# A nanobody against a Holliday junction resolvase

A tryptophan on a helix is the landmark of this site on the Holliday junction resolvase from Desulfosporosinus. The binder is a 116-residue nanobody, numbered sequentially along its chain rather than by an antibody scheme. Every structure and binding verdict here is computed, and none is measured.

Target sequence: MLITISGRPIPAVRMTGRGKYVKPEAARYLAYKEQIGWLALSQTKEPIINPVSVNVKVFLHGKSSLMGNDGDVDNYLKSALDGCNKIVWLDDRQVNKATVEKIPCRHAKDERMEIEVLEVGE

Starting nanobody: EVQLVESGGGLVQAGGSLRLFCAASGFTVSDYSIAWLRQAPGKRREWVALIVANGITHYADSVKDRFTISRDNAKNTVSLQMNSLKPEDTAIYFCARREGPRAVLWGQGTQVTVSS

Structure prediction before any mutation:
């Protein structure tokens, strides 16, 4: 299964409550999680119940990483897992292997996140 | 009561255009991500377009550059402008909002039929 999320990838931020602690960066993360959720739901008829391996690619345009707009790879992975949780699989404990990679892209329009999900024991 | 109601469906010739509307009641449309999905006869319901609460839009590859999703906060509606329509765009179109991880509030759907 491959889920492609168009637009600039948003790294996870720490949340301490819903609605009452919404800063601009937290609002962007919550919106991005919703985006991932809808795209995952459109491709998943029912949750995977077996263990999964998850491969995440984060495509970022040019100077984003040099200007400090680039997040840490683990926070991008967290975004992908949070967006898929309870949609693609029932619980994050089913993820027994995950990879994440930042990949430069030539144009801002090519910025995206790719989430590949492989069921263990194919 | 929380509802989504689709309208604007109909019969159109290939190459034509159609605009669908999704009217929300019982909630503010700009507080949620709203999606358009479609279901062709004998096929699974597929995602078409998404407008996120922050205004970012997404499109399925099959409709990219032909369809435009937009939101009118004053009317509490989301619309889908469909241009360059093809026979394979024939489907029941639904607007939808999530209520939980897999729980979805659906509208009743509106039929779009594209004749060749």
């Amino acid at each position: 299964m491959l889920i492609t999320i168009s637009g600039r990838p948003i790294p996870a931020v720490r949340m301490t409550g819903r609605g009452k602690y919404v800063k601009p960066e937290a609002a962007r993360y919550l919106a991005y999680k919703e985006q991932i959720g809808w795209l995952a739901l459109s491709q998943t008829k029912e949750p995977i119940i077996n263990p999964v391996s998850v491969n995440v690619k984060v495509f970022l345009h040019g100077k984003s990483s040099l200007m400090g707009n680039d997040g840490d790879v683990d926070n991008y992975l967290k975004s992908a897992l949070d967006g898929c949780n309870k949609i693609v699989w029932l619980d994050d404990r089913q993820v027994n292997k995950a990879t994440v990679e930042k990949i430069p892209c030539r144009h801002a329009k090519d910025e995206r996140m790719e989430i590949e999900v492989l069921e263990v024991g194919e | 009561e929380v509802q989504l109601v689709e309208s604007g469906g109909g019969l159109v010739q290939a190459g034509g255009s159609l605009r669908l509307f999704c009217a929300a009641s019982g909630f503010t449309v700009s507080d949620y991500s709203i999606a358009w999905l479609r279901q062709a006869p004998g096929k699974r319901r597929e995602w078409v377009a998404l407008i996120v609460a922050n205004g970012i839009t997404h499109y399925a590859d099959s409709v990219k550059d032909r369809f435009t999703i937009s939101r009118d906060n004053a009317k509490n509606t989301v619309s889908l402008q469909m241009n360059s329509l093809k026979p394979e765009d024939t489907a029941i179109y639904f607007c939808a909002r999530r209520e939980g991880p897999r729980a979805v509030l659906w509208g009743q759907g509106t039929q779009v039929t594209v004749s060749s």

The tryptophan is target W38, met at the start by binder A35, L50, A96, R98 and V104. Binder R98 also forms a salt bridge with target E34, while CDR2 lies along target A31 and Q35. Each round builds on the running best and is judged against it.

## CDR3 and the loops beyond the helix

Round 1 makes A103D in CDR3, where the alanine has no lasting contact with the target. As far as predicted binding goes, the replacement is beneficial, and it is carried forward. The aspartate makes no lasting contact either. Framework R44 is no longer near the like charge of target K45, but the contacts offer no direct explanation for the gain.

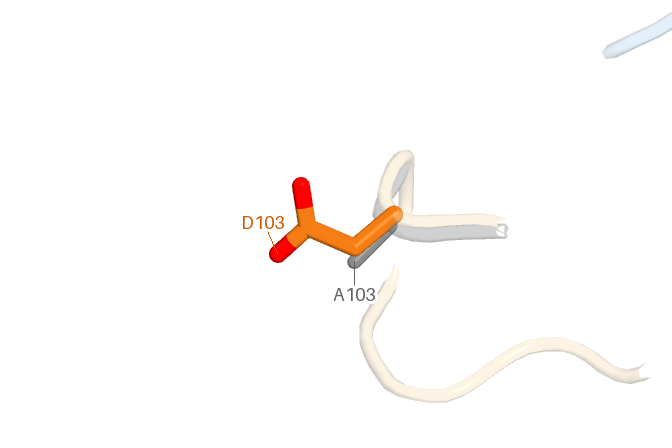
A103D, with the old side chain gray and the new one orange; target residues, blue in the close-ups, are too distant to appear here. Each close-up shows one of several predicted models, with close polar atoms joined by dashes; the text counts only contacts that most of the models share.

Round 2 combines L50I/R102E. Binder L50, in CDR2, rests against target E34, Q35 and W38. Binder R102 lies against target L41, E46, P47 and I87 and hydrogen-bonds to the backbone of T44, K45 and I87. Given this pair, the binder is predicted to bind far worse, so the running best stands. No reliable placement emerges. Glutamate could be repelled by backbone carbonyls and E46, and isoleucine changes the shape against the helix, but their effects cannot be separated.

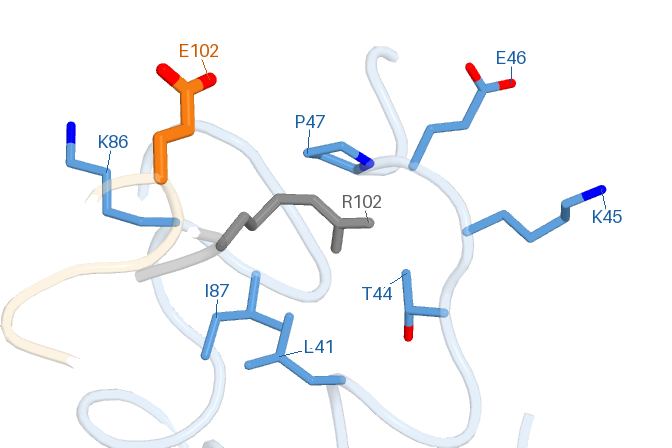
R102E beside target L41, T44 to P47, K86 and I87.

Round 3 tries R97Y/R102K. Binder R97 only grazes target W38, and R102 has the contacts just described. It would seem that the pair leaves predicted affinity far lower, and it is dropped. The binding geometry is again uncertain. Lysine keeps the charge, so a cation at 102 is not enough to rescue this variant, though the tyrosine could be responsible for the loss.

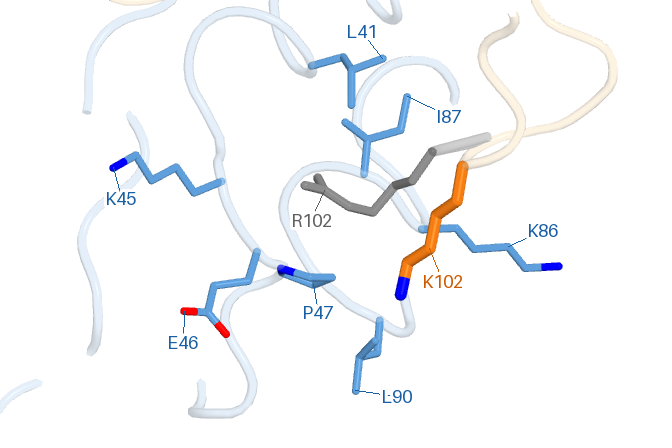
R102K, with the variant laid onto the earlier pose, near target L41, K45 to P47, K86, I87 and L90.

## The helix face around E34

Round 4 makes S33D/L50S. Binder S33, in CDR1, brushes target E34, while L50 covers E34, Q35 and W38. The variant's predicted affinity increases, and it becomes the running best. Yet D33 has no persistent contact, S50 only skims W38, and binder H58 loses its hydrogen bond to target Q35. The contacts do not explain the gain, and this round alone cannot assign it.

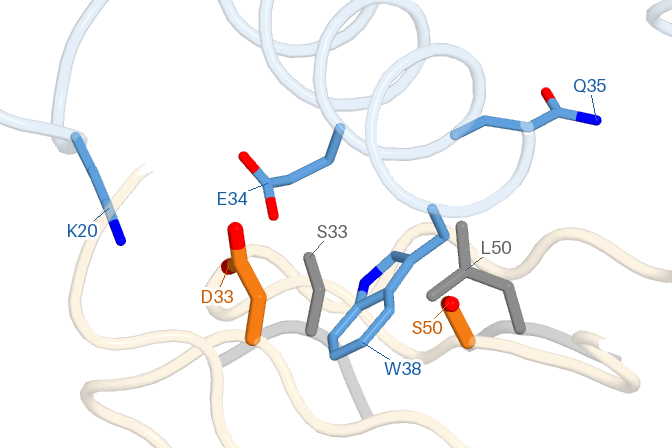
S33D/L50S with target K20, E34, Q35 and W38.

Round 5 applies S50L to the serine that skims target W38. In this variant, the binder's modelled hold is stronger, and the leucine is kept. It again meets target E34, Q35 and W38, the H58 hydrogen bond returns, and binder I56 reaches target A27. Leucine probably fills space that serine leaves open. This design differs from the round 1 design only by S33D, so the aspartate earns the credit for the net gain.

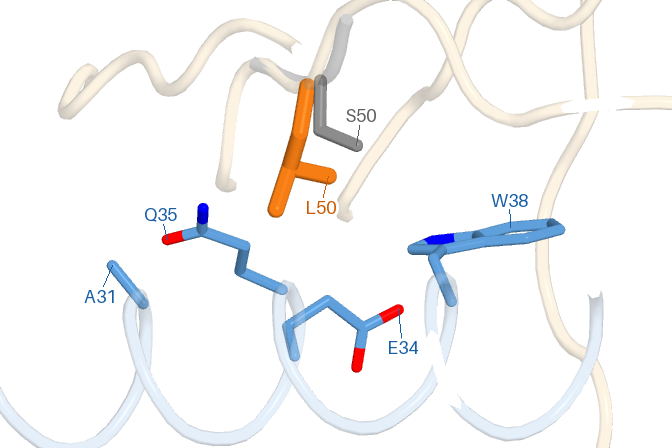
S50L against target A31, E34, Q35 and W38.

Round 6 tests D33Y. The aspartate now touches target E34 despite their shared negative charge. Introduced into this binder, tyrosine is a large predicted setback, and D33 stays. The ring contacts target L30 and E34, and R102 gains a hydrogen bond to T44. However, binder L50 parts from W38, and I56 from R28 and A31. Bulk may disturb the neighboring CDR2, or the aspartate may supply something tyrosine lacks.

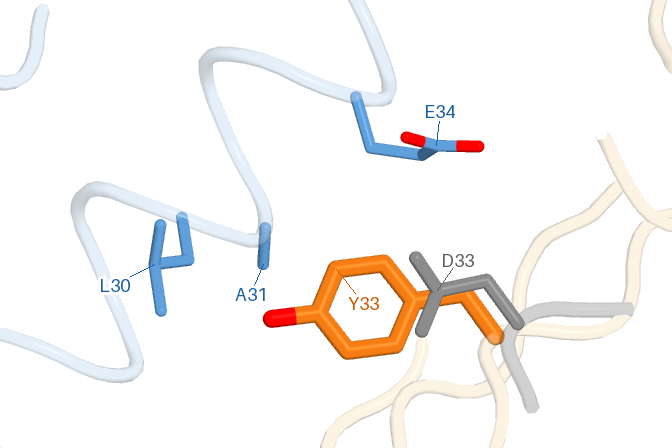
D33Y next to target L30, A31 and E34.

## The CDR3 tip

Round 7 makes R102P alone, replacing the arginine that bonds to the backbone of target T44, K45 and I87. For predicted binding, the replacement is severely detrimental, and it is not kept. The model cannot settle on a trustworthy complex. Proline removes those side-chain bonds, but it also restricts the backbone directly after binder P101, so a distorted loop is a plausible cause.

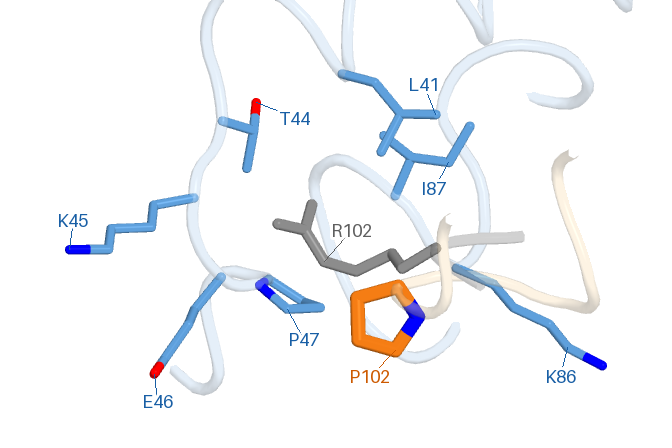
R102P near target L41, T44 to P47, K86 and I87.

## Side chains along the helix

Round 8 tries V52M in CDR2, where valine sits against target A31. With methionine, the binder is expected to bind far worse, so valine remains. The longer chain adds target L30, and R98 gains a hydrogen bond to the backbone of G37. Meanwhile binder D33 loses its packing with E34, W47 with L39, and L50 with Q35. Methionine is probably too long to let its neighbors seat properly.

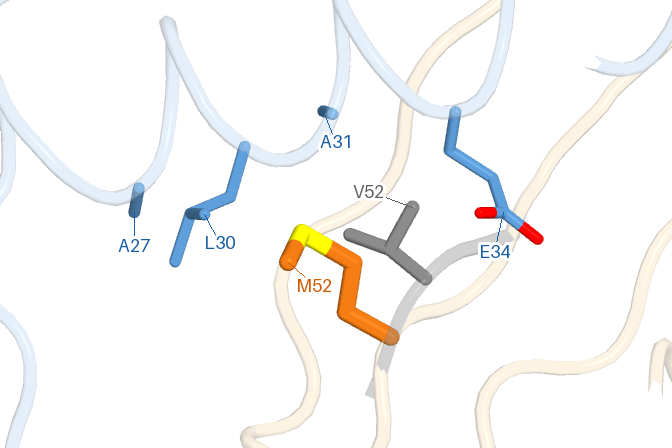
V52M among target A27, L30, A31 and E34.

Round 9 makes L50F, replacing the leucine on target E34, Q35 and W38. Predicted affinity appears far lower, and the running best is unchanged. Phenylalanine meets A31, E34 and Q35 but not W38. Binder R98 again bonds to the G37 backbone, while I56 leaves target R28 and A31. The rigid ring seems to fit this space poorly, hydrophobic though it is.

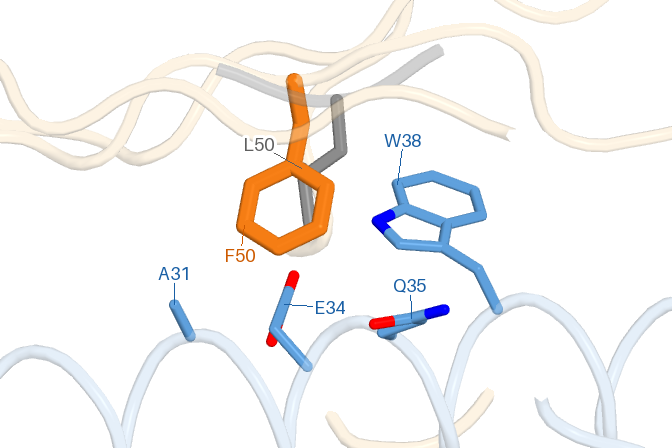
L50F against target A31, E34, Q35 and W38.

Round 10 tests D33A, at the aspartate touching target E34. The variant's computed affinity decreases sharply, and it is set aside. Alanine still touches E34, but binder W47 loses Q35 and W38, and L50 loses E34. Since a small and a large replacement both fare badly, crowding cannot be the whole story. Aspartate may help organize the binder's own surface, although the contacts do not establish this.

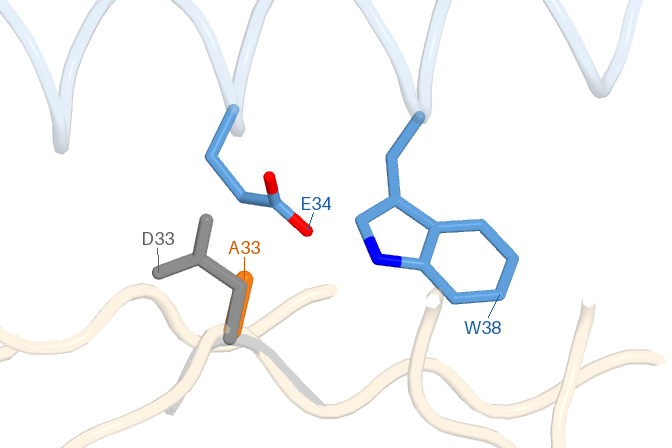
D33A with target E34 and W38, the old binder laid onto the new pose.

Round 11 combines D33N/R98M. Binder D33 adjoins target E34, while R98 forms the salt bridge to it and leans on W38. The modelled hold is far weaker, and neither replacement is kept. N33 hydrogen-bonds to E34, and M98 still meets W38, but the salt bridge is gone. Binder L50 trades Q35 and W38 for A31, W47 leaves L39, and W106 reaches W38. Losing either the bridge or the aspartate could account for the drop.

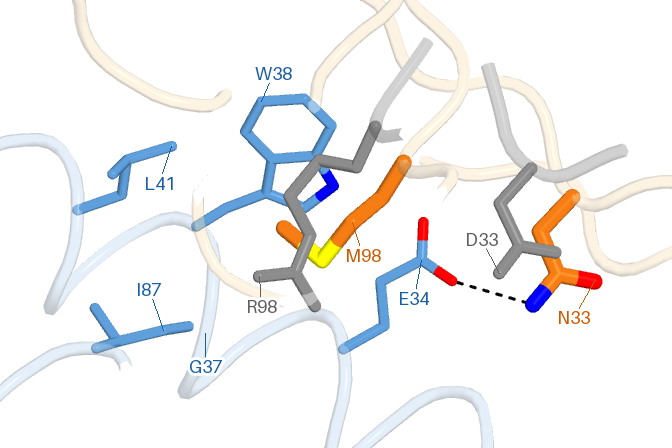
D33N/R98M with target E34, G37, W38, L41 and I87.

## The flanks of CDR2

Round 12 makes H58Y. The histidine touches target A31 and Q35 and hydrogen-bonds to Q35. In this binder, the replacement is predicted to be roughly neutral, so H58 is retained. Tyrosine keeps both neighbors and adds target Y32, but lacks the hydrogen bond, and binder I56 loses A27. The added aromatic contact may offset these losses.

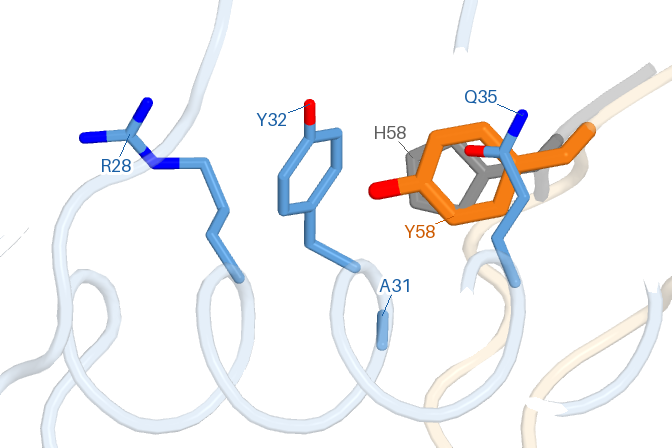
H58Y near target R28, A31, Y32 and Q35.

Round 13 tries N54T, where asparagine hydrogen-bonds to the backbone of target A27. As far as modelled binding goes, threonine is beneficial, and it joins the running best. It nestles against target K20 and A27 without that bond, while binder L50 no longer reaches W38. Its methyl group may suit alanine and the hydrocarbon stem of lysine better than an amide does.

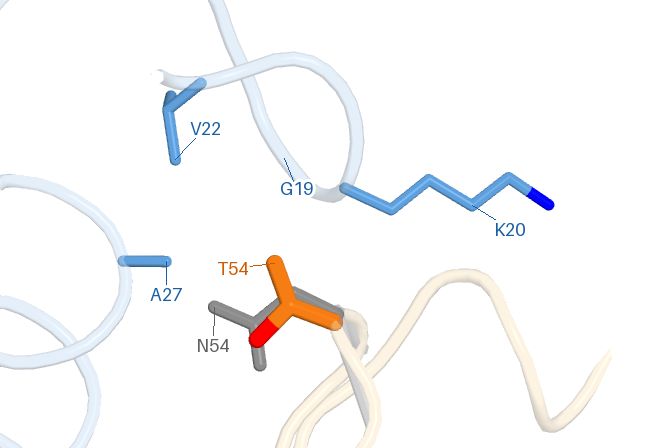
N54T beside target G19, K20, V22 and A27.

## The helix center and the adjoining loops

Round 14 makes L50G, removing a side chain that now covers target E34 and Q35. Given glycine, the binder is predicted to bind worse, and leucine stays. G50 has no sustained contact, although R98 picks up target G37. As with serine, the likely cost is unfilled space against the helix.

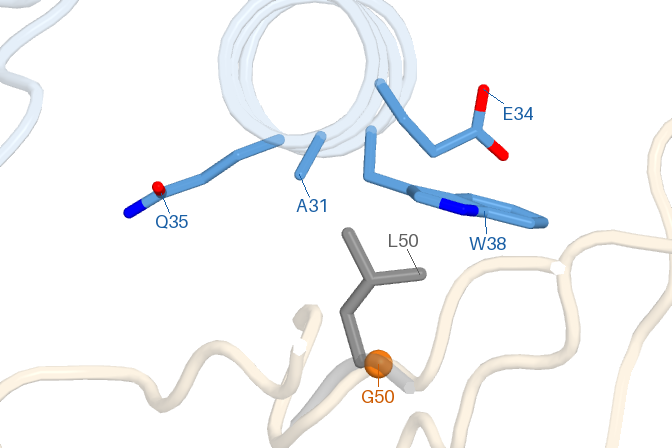
L50G opposite target A31, E34, Q35 and W38.

Round 15 tests R102A. The arginine still lies against target L41, E46, P47 and I87, bonded to the backbone of T44, K45 and I87. It would seem that alanine leaves predicted affinity about where it was, and the running best keeps R102. Alanine makes only glancing contact with L41, K86 and I87. The arginine's network is therefore apparently dispensable, at least with T54 present. The earlier losses may reflect unsuitable incoming side chains or the accompanying replacements.

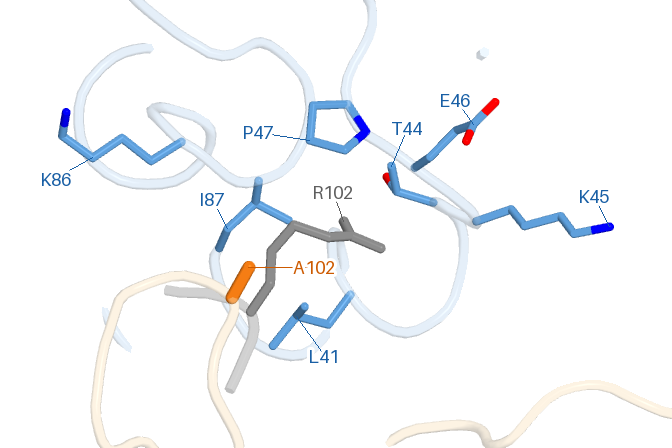
R102A near target L41, T44 to P47, K86 and I87.

Round 16 combines L50R/A96G. Binder L50 rests on target E34 and Q35, and A96 on W38. The variant's predicted affinity decreases greatly, and it is discarded. The binder shifts, with R50 touching only E34 and G96 just grazing W38. Binder R45, R98 and V104 gain contact with target S42, G37 and L41 respectively. D33 loses E34, V52 loses A31, and W47 loses its backbone hydrogen bond to S42. A long charged chain and reduced support for W38 could each unseat the binder.

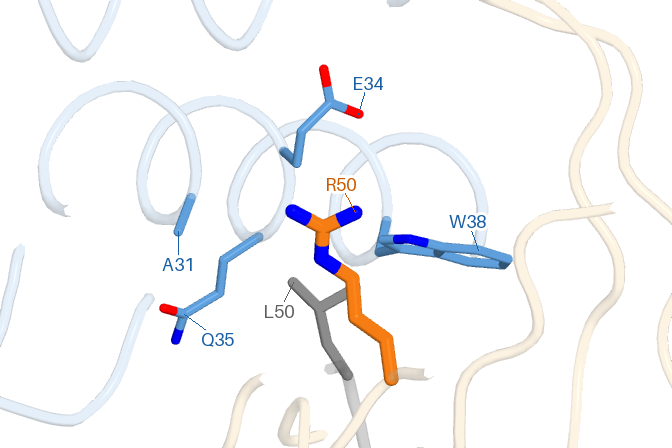
L50R with target A31, E34, Q35 and W38.

## What the target wants

The best design overall is the one from round 13, carrying S33D/N54T/A103D. It has a confidently modelled interface and is predicted to bind far better than the start.

Final nanobody: EVQLVESGGGLVQAGGSLRLFCAASGFTVSDYDIAWLRQAPGKRREWVALIVATGITHYADSVKDRFTISRDNAKNTVSLQMNSLKPEDTAIYFCARREGPRDVLWGQGTQVTVSS

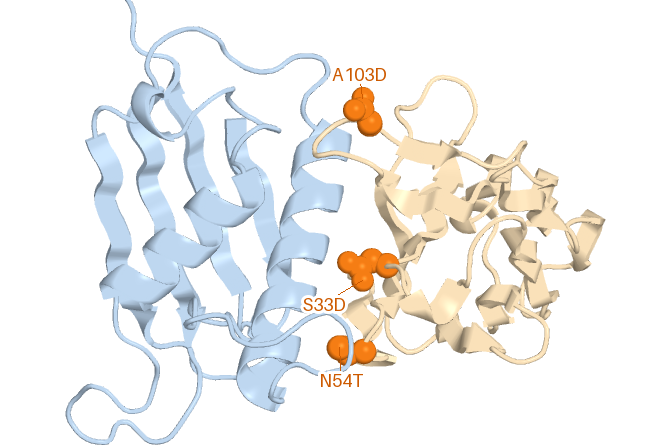
The final complex, with the target pale blue, the binder pale orange and side chains that differ from the start as orange spheres.

The predictions favor a close fit along the target helix. Binder A35, L37, W47, A96, R98 and V104 surround target W38, largely through nonpolar contact, and R98 pairs with target E34. None of these is tested alone, so keeping them is the cautious choice.

In CDR2, the models prefer a medium aliphatic leucine at 50, a compact valine at 52, and threonine at 54 against target K20 and A27. Position 58 accepts histidine or tyrosine. Aspartate is favored at 33 despite nearby E34, and at 103 despite having no steady contact. At 102, alanine does about as well as arginine.

The predictions argue against shrinking L50, adding bulk at 50 or 52, putting alanine or tyrosine at 33, and placing proline at 102. Glutamate and lysine at 102 remain suspect, though each is tried only as part of a pair.